# Antibody Fv variants against a YchJ-like NTF2-like domain

The target is a YchJ-like middle NTF2-like domain-containing protein from Bacteroidota, possibly a single domain of it.

Target sequence: MNCNCGSNNPYGTCCMPFIEGHHQAPTAESLMRSRYTAFTLANIDYLMKTHHVSTRPIKDKLEILNWAKSVQWMGLTILNTQKGKAHDKDGIVEFKALYIENGTLQAIHEKSLFRNEKGIWYYVSGQHY

Starting Fv: VH: QVQLQESGPGLVKPSETLSLTCTVSGFSISDYIWHWVRQAPGKGLEWLGVINYGGETHYNTPFTSRLTISVDTSKNQFSLKLSSVTAADTAVYYCARTESTYFDHWGQGTLVTVSS VL: EIVLTQSPDFQSVTPKEKVTITCRASQSVVYELHWYQQKPDQSPKLLIKHANTLQSGIPSRFSGSGSGTDFTLTINSLEAEDAATYYCQQGYDEERTFGQGTKLEIK

The two are predicted to dock like this:
Amino acid sequence: MNCNCGSNNPYGTCCMPFIEGHHQAPTAESLMRSRYTAFTLANIDYLMKTHHVSTRPIKDKLEILNWAKSVQWMGLTILNTQKGKAHDKDGIVEFKALYIENGTLQAIHEKSLFRNEKGIWYYVSGQHY
Amino acid sequence: QVQLQESGPGLVKPSETLSLTCTVSGFSISDYIWHWVRQAPGKGLEWLGVINYGGETHYNTPFTSRLTISVDTSKNQFSLKLSSVTAADTAVYYCARTESTYFDHWGQGTLVTVSS
Amino acid sequence: EIVLTQSPDFQSVTPKEKVTITCRASQSVVYELHWYQQKPDQSPKLLIKHANTLQSGIPSRFSGSGSGTDFTLTINSLEAEDAATYYCQQGYDEERTFGQGTKLEIK
Repeated sequence: MNCNCGSNNPYGTCCMPFIEGHHQAPTAESLMRSRYTAFTLANIDYLMKTHHVSTRPIKDKLEILNWAKSVQWMGLTILNTQKGKAHDKDGIVEFKALYIENGTLQAIHEKSLFRNEKGIWYYVSGQHY
Repeated sequence: QVQLQESGPGLVKPSETLSLTCTVSGFSISDYIWHWVRQAPGKGLEWLGVINYGGETHYNTPFTSRLTISVDTSKNQFSLKLSSVTAADTAVYYCARTESTYFDHWGQGTLVTVSS
Repeated sequence: EIVLTQSPDFQSVTPKEKVTITCRASQSVVYELHWYQQKPDQSPKLLIKHANTLQSGIPSRFSGSGSGTDFTLTINSLEAEDAATYYCQQGYDEERTFGQGTKLEIK
């Protein structure tokens, strides 16, 4: 079964090793893809664990979970990346995620900041369009 | 109506401990991440530290040996203790709230003077 | 430590004029740059977040732009109540820092 992140790779060799905790996502883009896949699976624990502690929305955990379950995810497109390679300290991933909410097509267009701390990538924040 | 209120002694002697409390109203302290920021008279803003939902703290590097931030969820309060103060610690002290990397709510501020 | 340098330190301006304040970071903060207004004897007030996003309730005459190391706050048609000190703040590093401030006075 192909991974939901749009890589055209099987889930078992794409995002599953990161989501299941066998490996760390090696780049900002791979973390972004795994977080999108986690949204499509409503895996809220992965979303919290990979969100940097300084910005982690613990108070919204249940709300995020319920929202992720309530929409039909339609796909992820990576539009651009700046840095975010395995040895970088930060990275930017610009993406568009499509979903259907209450019968209406919606889009998240975000430029997301990621930070690498001691070899582990975290989502920090997003500039929305 | 203000949702954050700093309180504590306005005068502290050198070498003693400055102690302040921020009382949060209208929101649960467990819902947000809380910071302390200060401003010396006529000067700019200086970030001191943060405490999150689980009691984890991070302090600005110059303050790591002197600063303690703690939370009391039963009183909906968080506090600051700064030990071994000098005149350089005279400032208006603000508590502040964030959900991200910016501060969207600030207390009124309280002046603390360090003097003999 | 990421140092933020604002320019100018002080500006005397006429109502209805366009005002531009700059903030230069010692290293890239990407888009993690925020702007605050502080009036005398008041606490700071968030104006712009993430370089260019207007905070809810802030008049549309305020805008922000920039990325990386160079950022600008613009007040498009100055009002008398805009007399204040303006600060930039970086949120890229967990240890937040602020610019030294820009004081605007009305002529």

Numbering is sequential along each chain, without an antibody scheme. H: and L: mark the binder's heavy and light chains, and target residues have no prefix.

The site has a loop region, comprising Val53, Ser54, Thr55, Arg56, Ile58, Lys59 and Asp60. It also has a strand surface, comprising Asp90, Ile92, Lys111 to Leu113, Arg115 and Ser125 to His128.

Every structure and outcome here is computed, and none is measured in an experiment. Each design is built on and compared with the template, the best design so far.

## Design 1: asparagine in place of H:Ile33

H:Ile33 lies in CDR-H1. Its contacts are unknown, because the starting Fv cannot be placed reliably on the target.

With asparagine, predicted affinity increases greatly, and this design becomes the template. H:Asn33 rests against Ser54 and hydrogen-bonds to the backbone of Val53 and Ser54. A short amide probably suits this exposed backbone, to which an isoleucine side chain cannot hydrogen-bond.

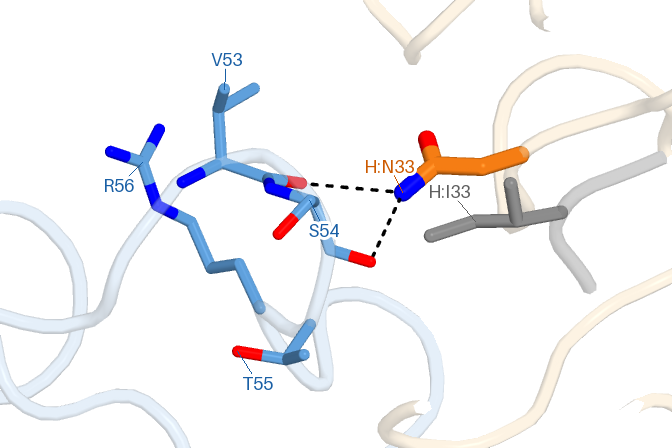
Asparagine (orange) in place of H:Ile33 (gray), with target Val53, Ser54, Thr55 and Arg56 (blue). The close-ups each come from a single predicted structure, whose polar contacts are dashed; the text follows the consensus of the predictions, so the two can differ.

## Design 2: asparagine in place of H:Asp31

This change removes the charge from a CDR-H1 residue that lies against Lys59.

The design ranks about level with the template, which stays. Asparagine keeps the Lys59 contact, suggesting that the charge contributes little.

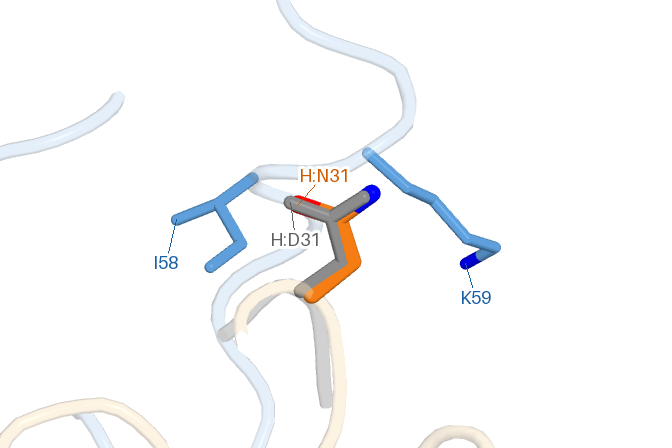
Asparagine in place of H:Asp31, with target Ile58 and Lys59.

## Design 3: tryptophan in place of H:Glu56

A large aromatic side chain replaces a CDR-H2 glutamate that only grazes Val53.

The change is predicted to impair binding and is dropped. Tryptophan contacts Val53 and Ser54, but hydrogen bonds to the target backbone disappear, from H:Asn33 to Val53 and from L:Tyr31 to Gly126. The ring may make its contacts by shifting the whole Fv.

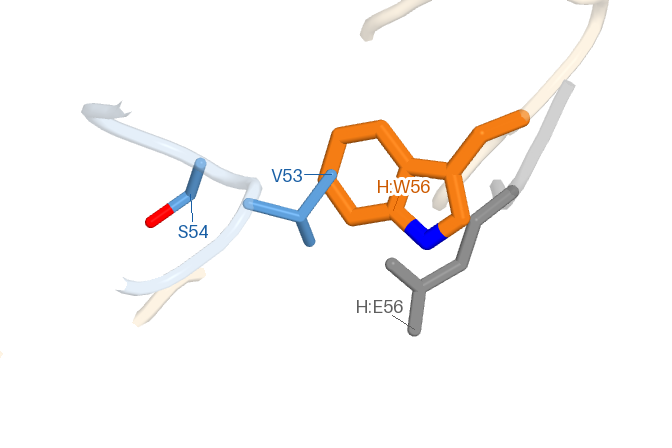
Tryptophan in place of H:Glu56, with target Val53 and Ser54.

## Design 4: histidine in place of H:Ser100, glutamate in place of L:Val30, methionine in place of L:Glu32

H:Ser100 in CDR-H3 brushes Ser54, Thr55, Val124 and Ser125. In CDR-L1, L:Val30 contacts Ile92, while L:Glu32 lies against Leu113 and hydrogen-bonds to Ser125.

The design ranks far lower, and the template stands. No reliable pose remains to inspect. Crowding at H:100, a charge beside hydrophobic Ile92 and loss of the Ser125 bond are all plausible causes, which this design cannot separate.

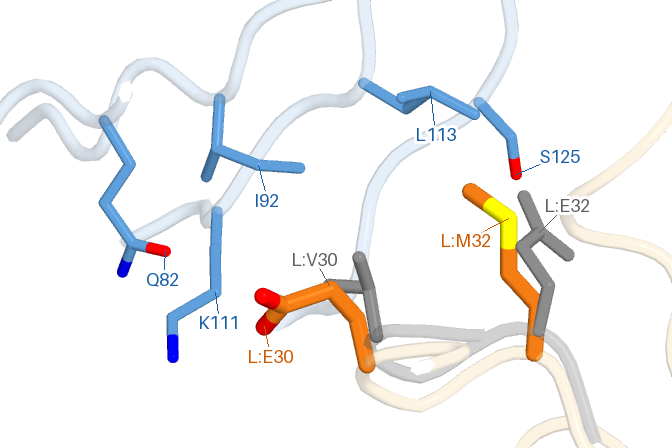
Methionine in place of L:Glu32 and glutamate in place of L:Val30, with target Gln82, Ile92, Lys111, Leu113 and Ser125.

## Design 5: serine in place of L:Asn52

Serine shortens a CDR-L2 side chain that makes slight contact with Gln127.

Predicted affinity decreases, so asparagine stays. Serine touches Gln127 just as lightly, but L:Tyr31 loses its hydrogen bond and packing with Ser125. The cost therefore seems indirect, arising in neighboring CDR-L1.

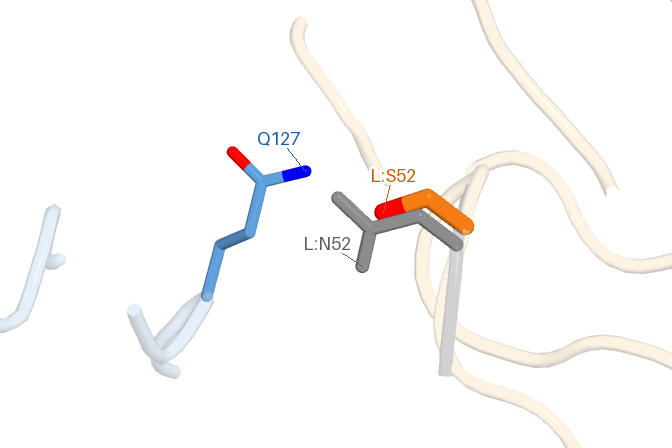
Serine in place of L:Asn52, with target Gln127.

## Design 6: arginine in place of L:Tyr92

L:Tyr92 in CDR-L3 sits against Asp90 and Leu113. It hydrogen-bonds to Asp90 and, through its own backbone, to Arg115.

Arginine is predicted to destabilize the complex severely and is not kept. It forms a salt bridge with Asp90 and retains the Arg115 bond, but no longer contacts Leu113. Elsewhere, H:Glu99 moves away from the like-charged Asp60. Apparently neither electrostatic benefit makes up for losing a ring against the leucine.

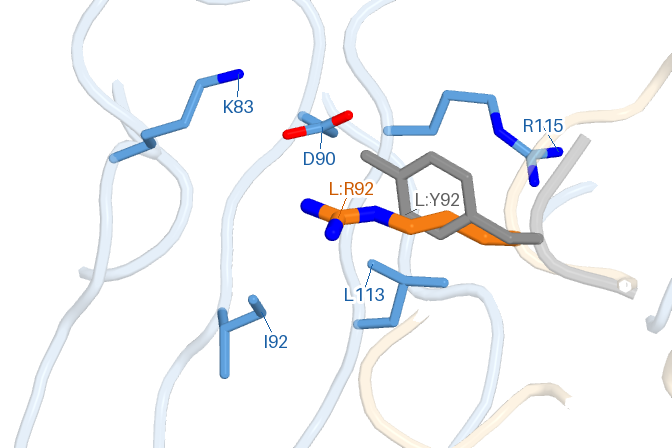
Arginine in place of L:Tyr92, with target Lys83, Asp90, Ile92, Leu113 and Arg115.

## Design 7: tyrosine in place of H:Ser100

The only change here is at the serine that lightly touches both the loop, at Ser54 and Thr55, and Val124 and Ser125.

Predicted affinity falls sharply, and the template is retained. The Fv again has no dependable placement. A bulky residue here is enough to cause this, probably because there is little room where the two parts of the site meet.

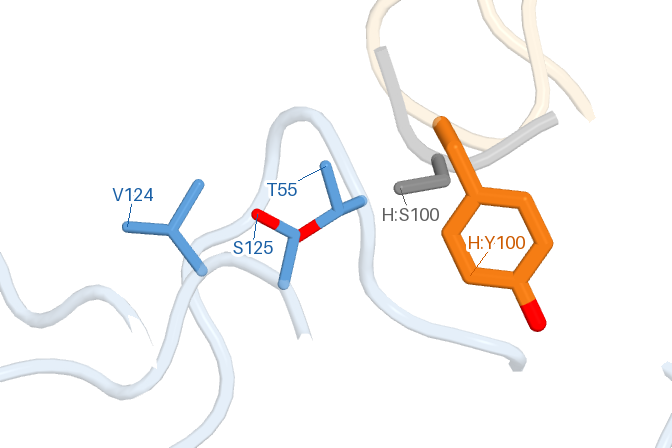
Tyrosine in place of H:Ser100, with target Thr55, Val124 and Ser125.

## Design 8: leucine in place of H:Asn52

H:Asn52 in CDR-H2 lies against Val53. Leucine is similar in size but nonpolar.

This design ranks higher and becomes the template. Leucine only skims Val53 and Ser54, and H:Asn33 loses its bond to the Val53 backbone. However, L:Tyr31 gains contact with Leu113, and L:Glu94 is no longer near the like-charged Glu117. The benefit may come from a small resettling of the Fv more than from leucine's own contacts.

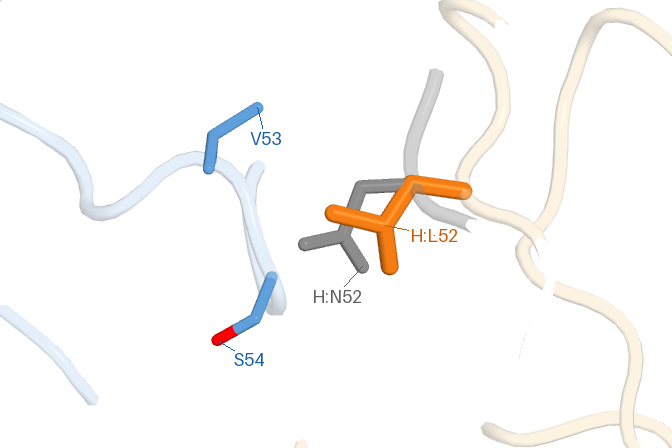
Leucine in place of H:Asn52, with target Val53 and Ser54.

## Design 9: aspartate in place of H:Gly54, phenylalanine in place of L:Tyr31 and L:Tyr92

H:Gly54 in CDR-H2 has no consistent target contact. L:Tyr31 lies across Lys111, Leu113, Ser125 and Gly126, hydrogen-bonding to their backbone and to the Ser125 side chain, and also touches Gln127. L:Tyr92 engages Asp90, Leu113 and Arg115.

Together the changes are predicted to improve binding, and all three enter the template. H:Asp54 just reaches Val53. L:Phe31 loses the tyrosine's hydrogen bonds but keeps its packing and adds Ser112. L:Phe92 gives up Asp90 while retaining Leu113 and the backbone bond to Arg115. L:Asn52 also settles against Gln127. The rings seem to matter more than their hydroxyls on this surface, although no single change can be credited.

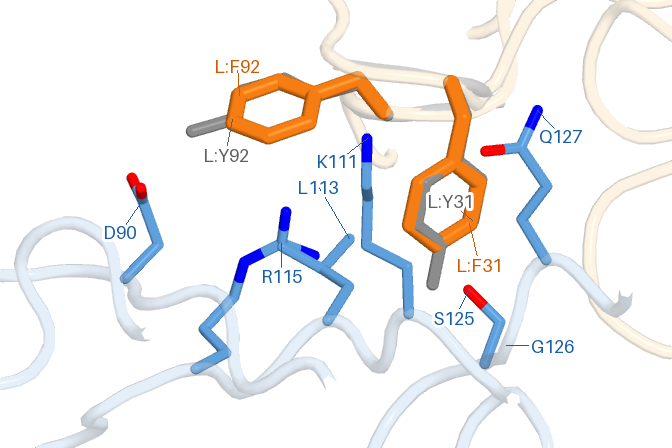
Phenylalanine in place of L:Tyr31 and L:Tyr92, with target Asp90, Lys111, Leu113, Arg115 and Ser125 to Gln127.

## Design 10: glycine in place of H:Ser30

Glycine removes a CDR-H1 side chain that has marginal contact with Ile58.

Predicted affinity is essentially unchanged, and serine stays. Glycine keeps the same faint contact, so the hydroxyl appears dispensable.

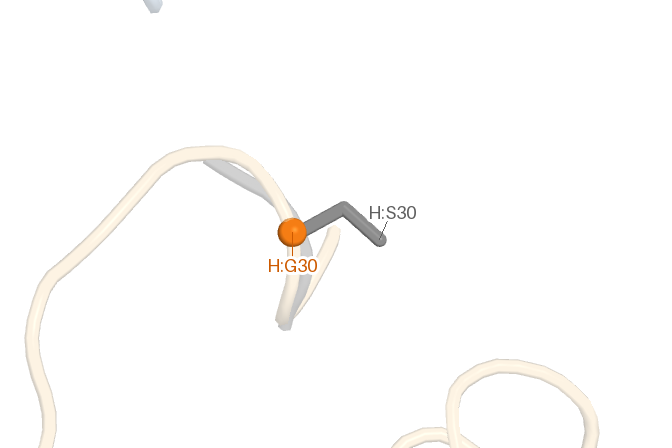
Glycine in place of H:Ser30, with no target residue near enough to be drawn.

## Design 11: glutamine in place of H:Asp31

A longer, neutral amide replaces the aspartate beside Lys59.

The ranking hardly moves, and the change is not carried forward. Glutamine also touches Lys59, a contact that seems to tolerate extra length.

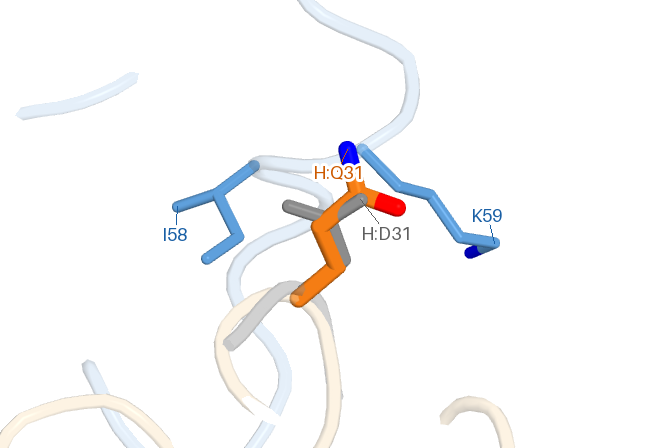
Glutamine in place of H:Asp31, with target Ile58 and Lys59.

## Design 12: glutamate in place of H:Thr101

H:Thr101 in CDR-H3 makes only light contact with Thr55.

Glutamate is predicted to destabilize the complex and is set aside. It lies more firmly against Thr55 and adds a hydrogen bond to Ser54, so the contacts do not explain the loss. One possibility is that a long, charged side chain fits this loop less well than compact threonine.

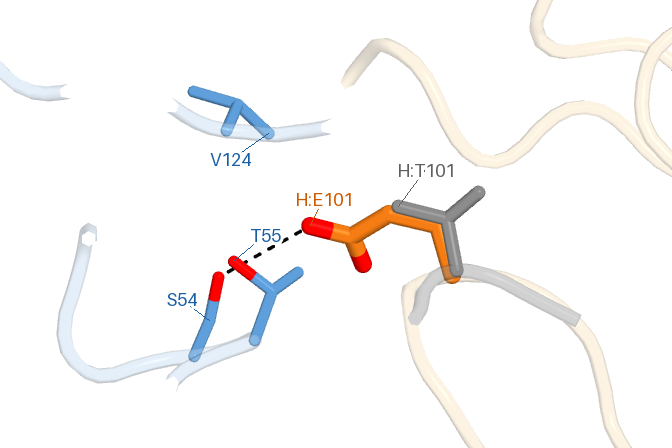
Glutamate in place of H:Thr101, with target Ser54, Thr55 and Val124.

## Design 13: glutamate in place of H:Tyr32

An acid replaces the CDR-H1 ring that rests on Lys59.

The design ranks about the same, leaving the template as it is. Glutamate keeps the contact and forms a salt bridge with Lys59, while H:Asp31 gains packing with Ile58 and H:Tyr53 with Arg56. The cost of drawing charged groups out of water may offset these gains.

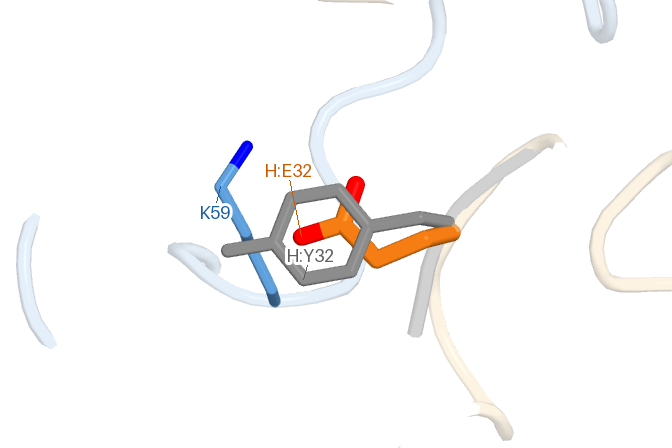
Glutamate in place of H:Tyr32, with target Lys59.

## Design 14: glycine in place of H:Thr101

This change removes the threonine side chain that grazes Thr55.

It is predicted to impair binding greatly, and threonine stays. Glycine makes no lasting target contact, but so small a lost contact hardly accounts for the drop. Branched threonine may help hold CDR-H3 in shape, which neither flexible glycine nor glutamate would do as well.

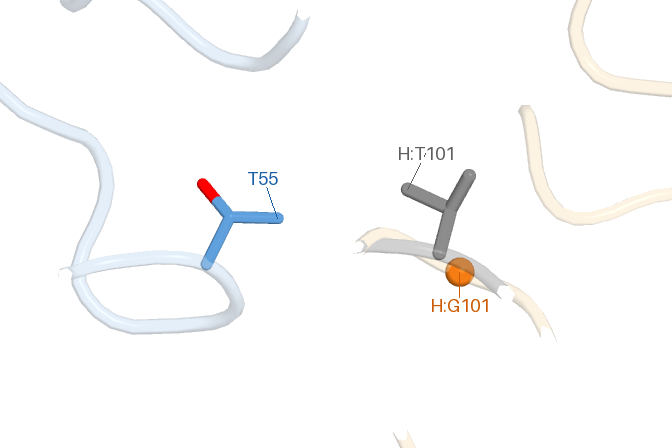
Glycine in place of H:Thr101, with target Thr55.

## Design 15: glutamate in place of H:Asp31

Glutamate lengthens the side chain touching Lys59 and preserves its charge.

Predicted binding holds steady, and the template keeps aspartate. The Lys59 contact persists, as with asparagine and glutamine, so this position seems indifferent among acids and amides.

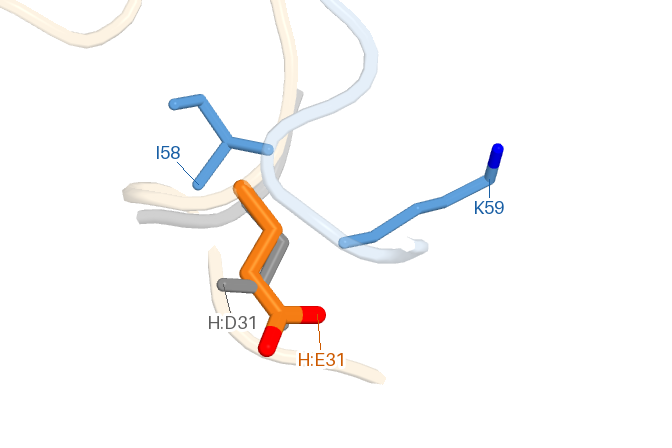
Glutamate in place of H:Asp31, with target Ile58 and Lys59.

## Design 16: glutamine in place of H:Asn33, isoleucine in place of H:Tyr53, valine in place of H:Asp54

H:Asn33 hydrogen-bonds to the Ser54 backbone. In CDR-H2, H:Tyr53 contacts Val53 and Ile58 and hydrogen-bonds to Arg56, while H:Asp54 brushes Val53.

The combination ranks lower and is dropped. H:Gln33 touches Ser54 without the hydrogen bond, and H:Ile53 retains only Ile58. H:Val54 sits against Val53, while L:Asn52 loses its packing with Gln127. The lost hydrogen bonds to the loop are a likely cause, though the individual effects are unresolved.

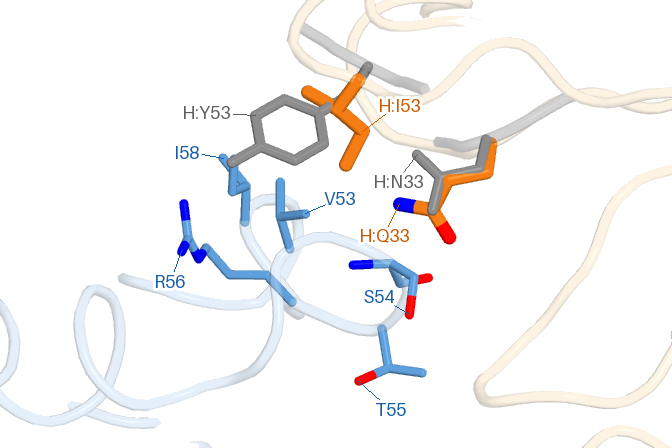
Isoleucine in place of H:Tyr53 and glutamine in place of H:Asn33, with target Val53 to Arg56 and Ile58.

## Design 17: serine in place of L:Asn52

The change from design 5 recurs on a template in which L:Asn52 rests against Gln127.

This time predicted affinity is about the same, and asparagine stays. Serine makes only slight contact with Gln127. The earlier penalty coincided with disturbed L:Tyr31 contacts, and the template with L:Phe31 may be less sensitive.

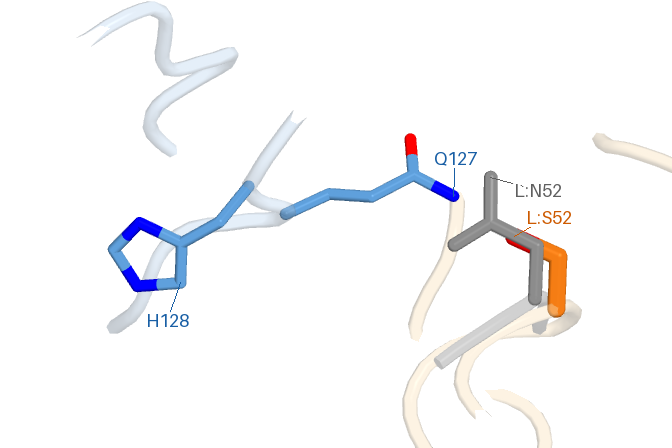
Serine in place of L:Asn52, with target Gln127 and His128.

## The highest-ranked design

Design 9 is the best overall and ranks far above the start, with a confidently predicted interface. It carries H:Asn33, H:Leu52, H:Asp54, L:Phe31 and L:Phe92.

Final Fv: VH: QVQLQESGPGLVKPSETLSLTCTVSGFSISDYNWHWVRQAPGKGLEWLGVILYDGETHYNTPFTSRLTISVDTSKNQFSLKLSSVTAADTAVYYCARTESTYFDHWGQGTLVTVSS VL: EIVLTQSPDFQSVTPKEKVTITCRASQSVVFELHWYQQKPDQSPKLLIKHANTLQSGIPSRFSGSGSGTDFTLTINSLEAEDAATYYCQQGFDEERTFGQGTKLEIK

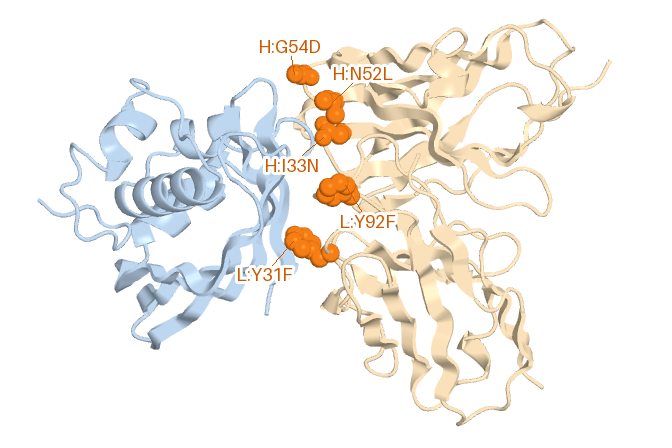
The whole final complex, with the target pale blue, the binder pale orange and side chains that differ from the start as orange spheres.

## What this target wants from a binder

On the strands, the predictions favor aromatic rings at L:31 and L:92, both against Leu113. Phenylalanine serves at both, though it appears only in a combined change. L:Val30 on Ile92, L:Glu32 bonded to Ser125, and L:His50 bonded to Gly126 and Gln127 support this patch, but none is tested alone.

On the loop, the predictions favor a short amide at H:33 that bonds to the Ser54 backbone, and nonpolar leucine at H:52 beside Val53. H:Tyr53 adds a ring against Val53 and Ile58 and a hydrogen bond to Arg56. CDR-H3 fares best with small serine at H:100 and threonine at H:101, despite their slight contacts. H:30 to H:32 tolerate the changes tried, while tolerance at L:52 depends on the template.

The predictions argue against bulk at H:100, tryptophan at H:56, glycine or glutamate at H:101, and arginine at L:92. Neither new salt bridge brings a higher rank, so they favor preserving ring packing and backbone hydrogen bonding to the loop over adding charge pairs.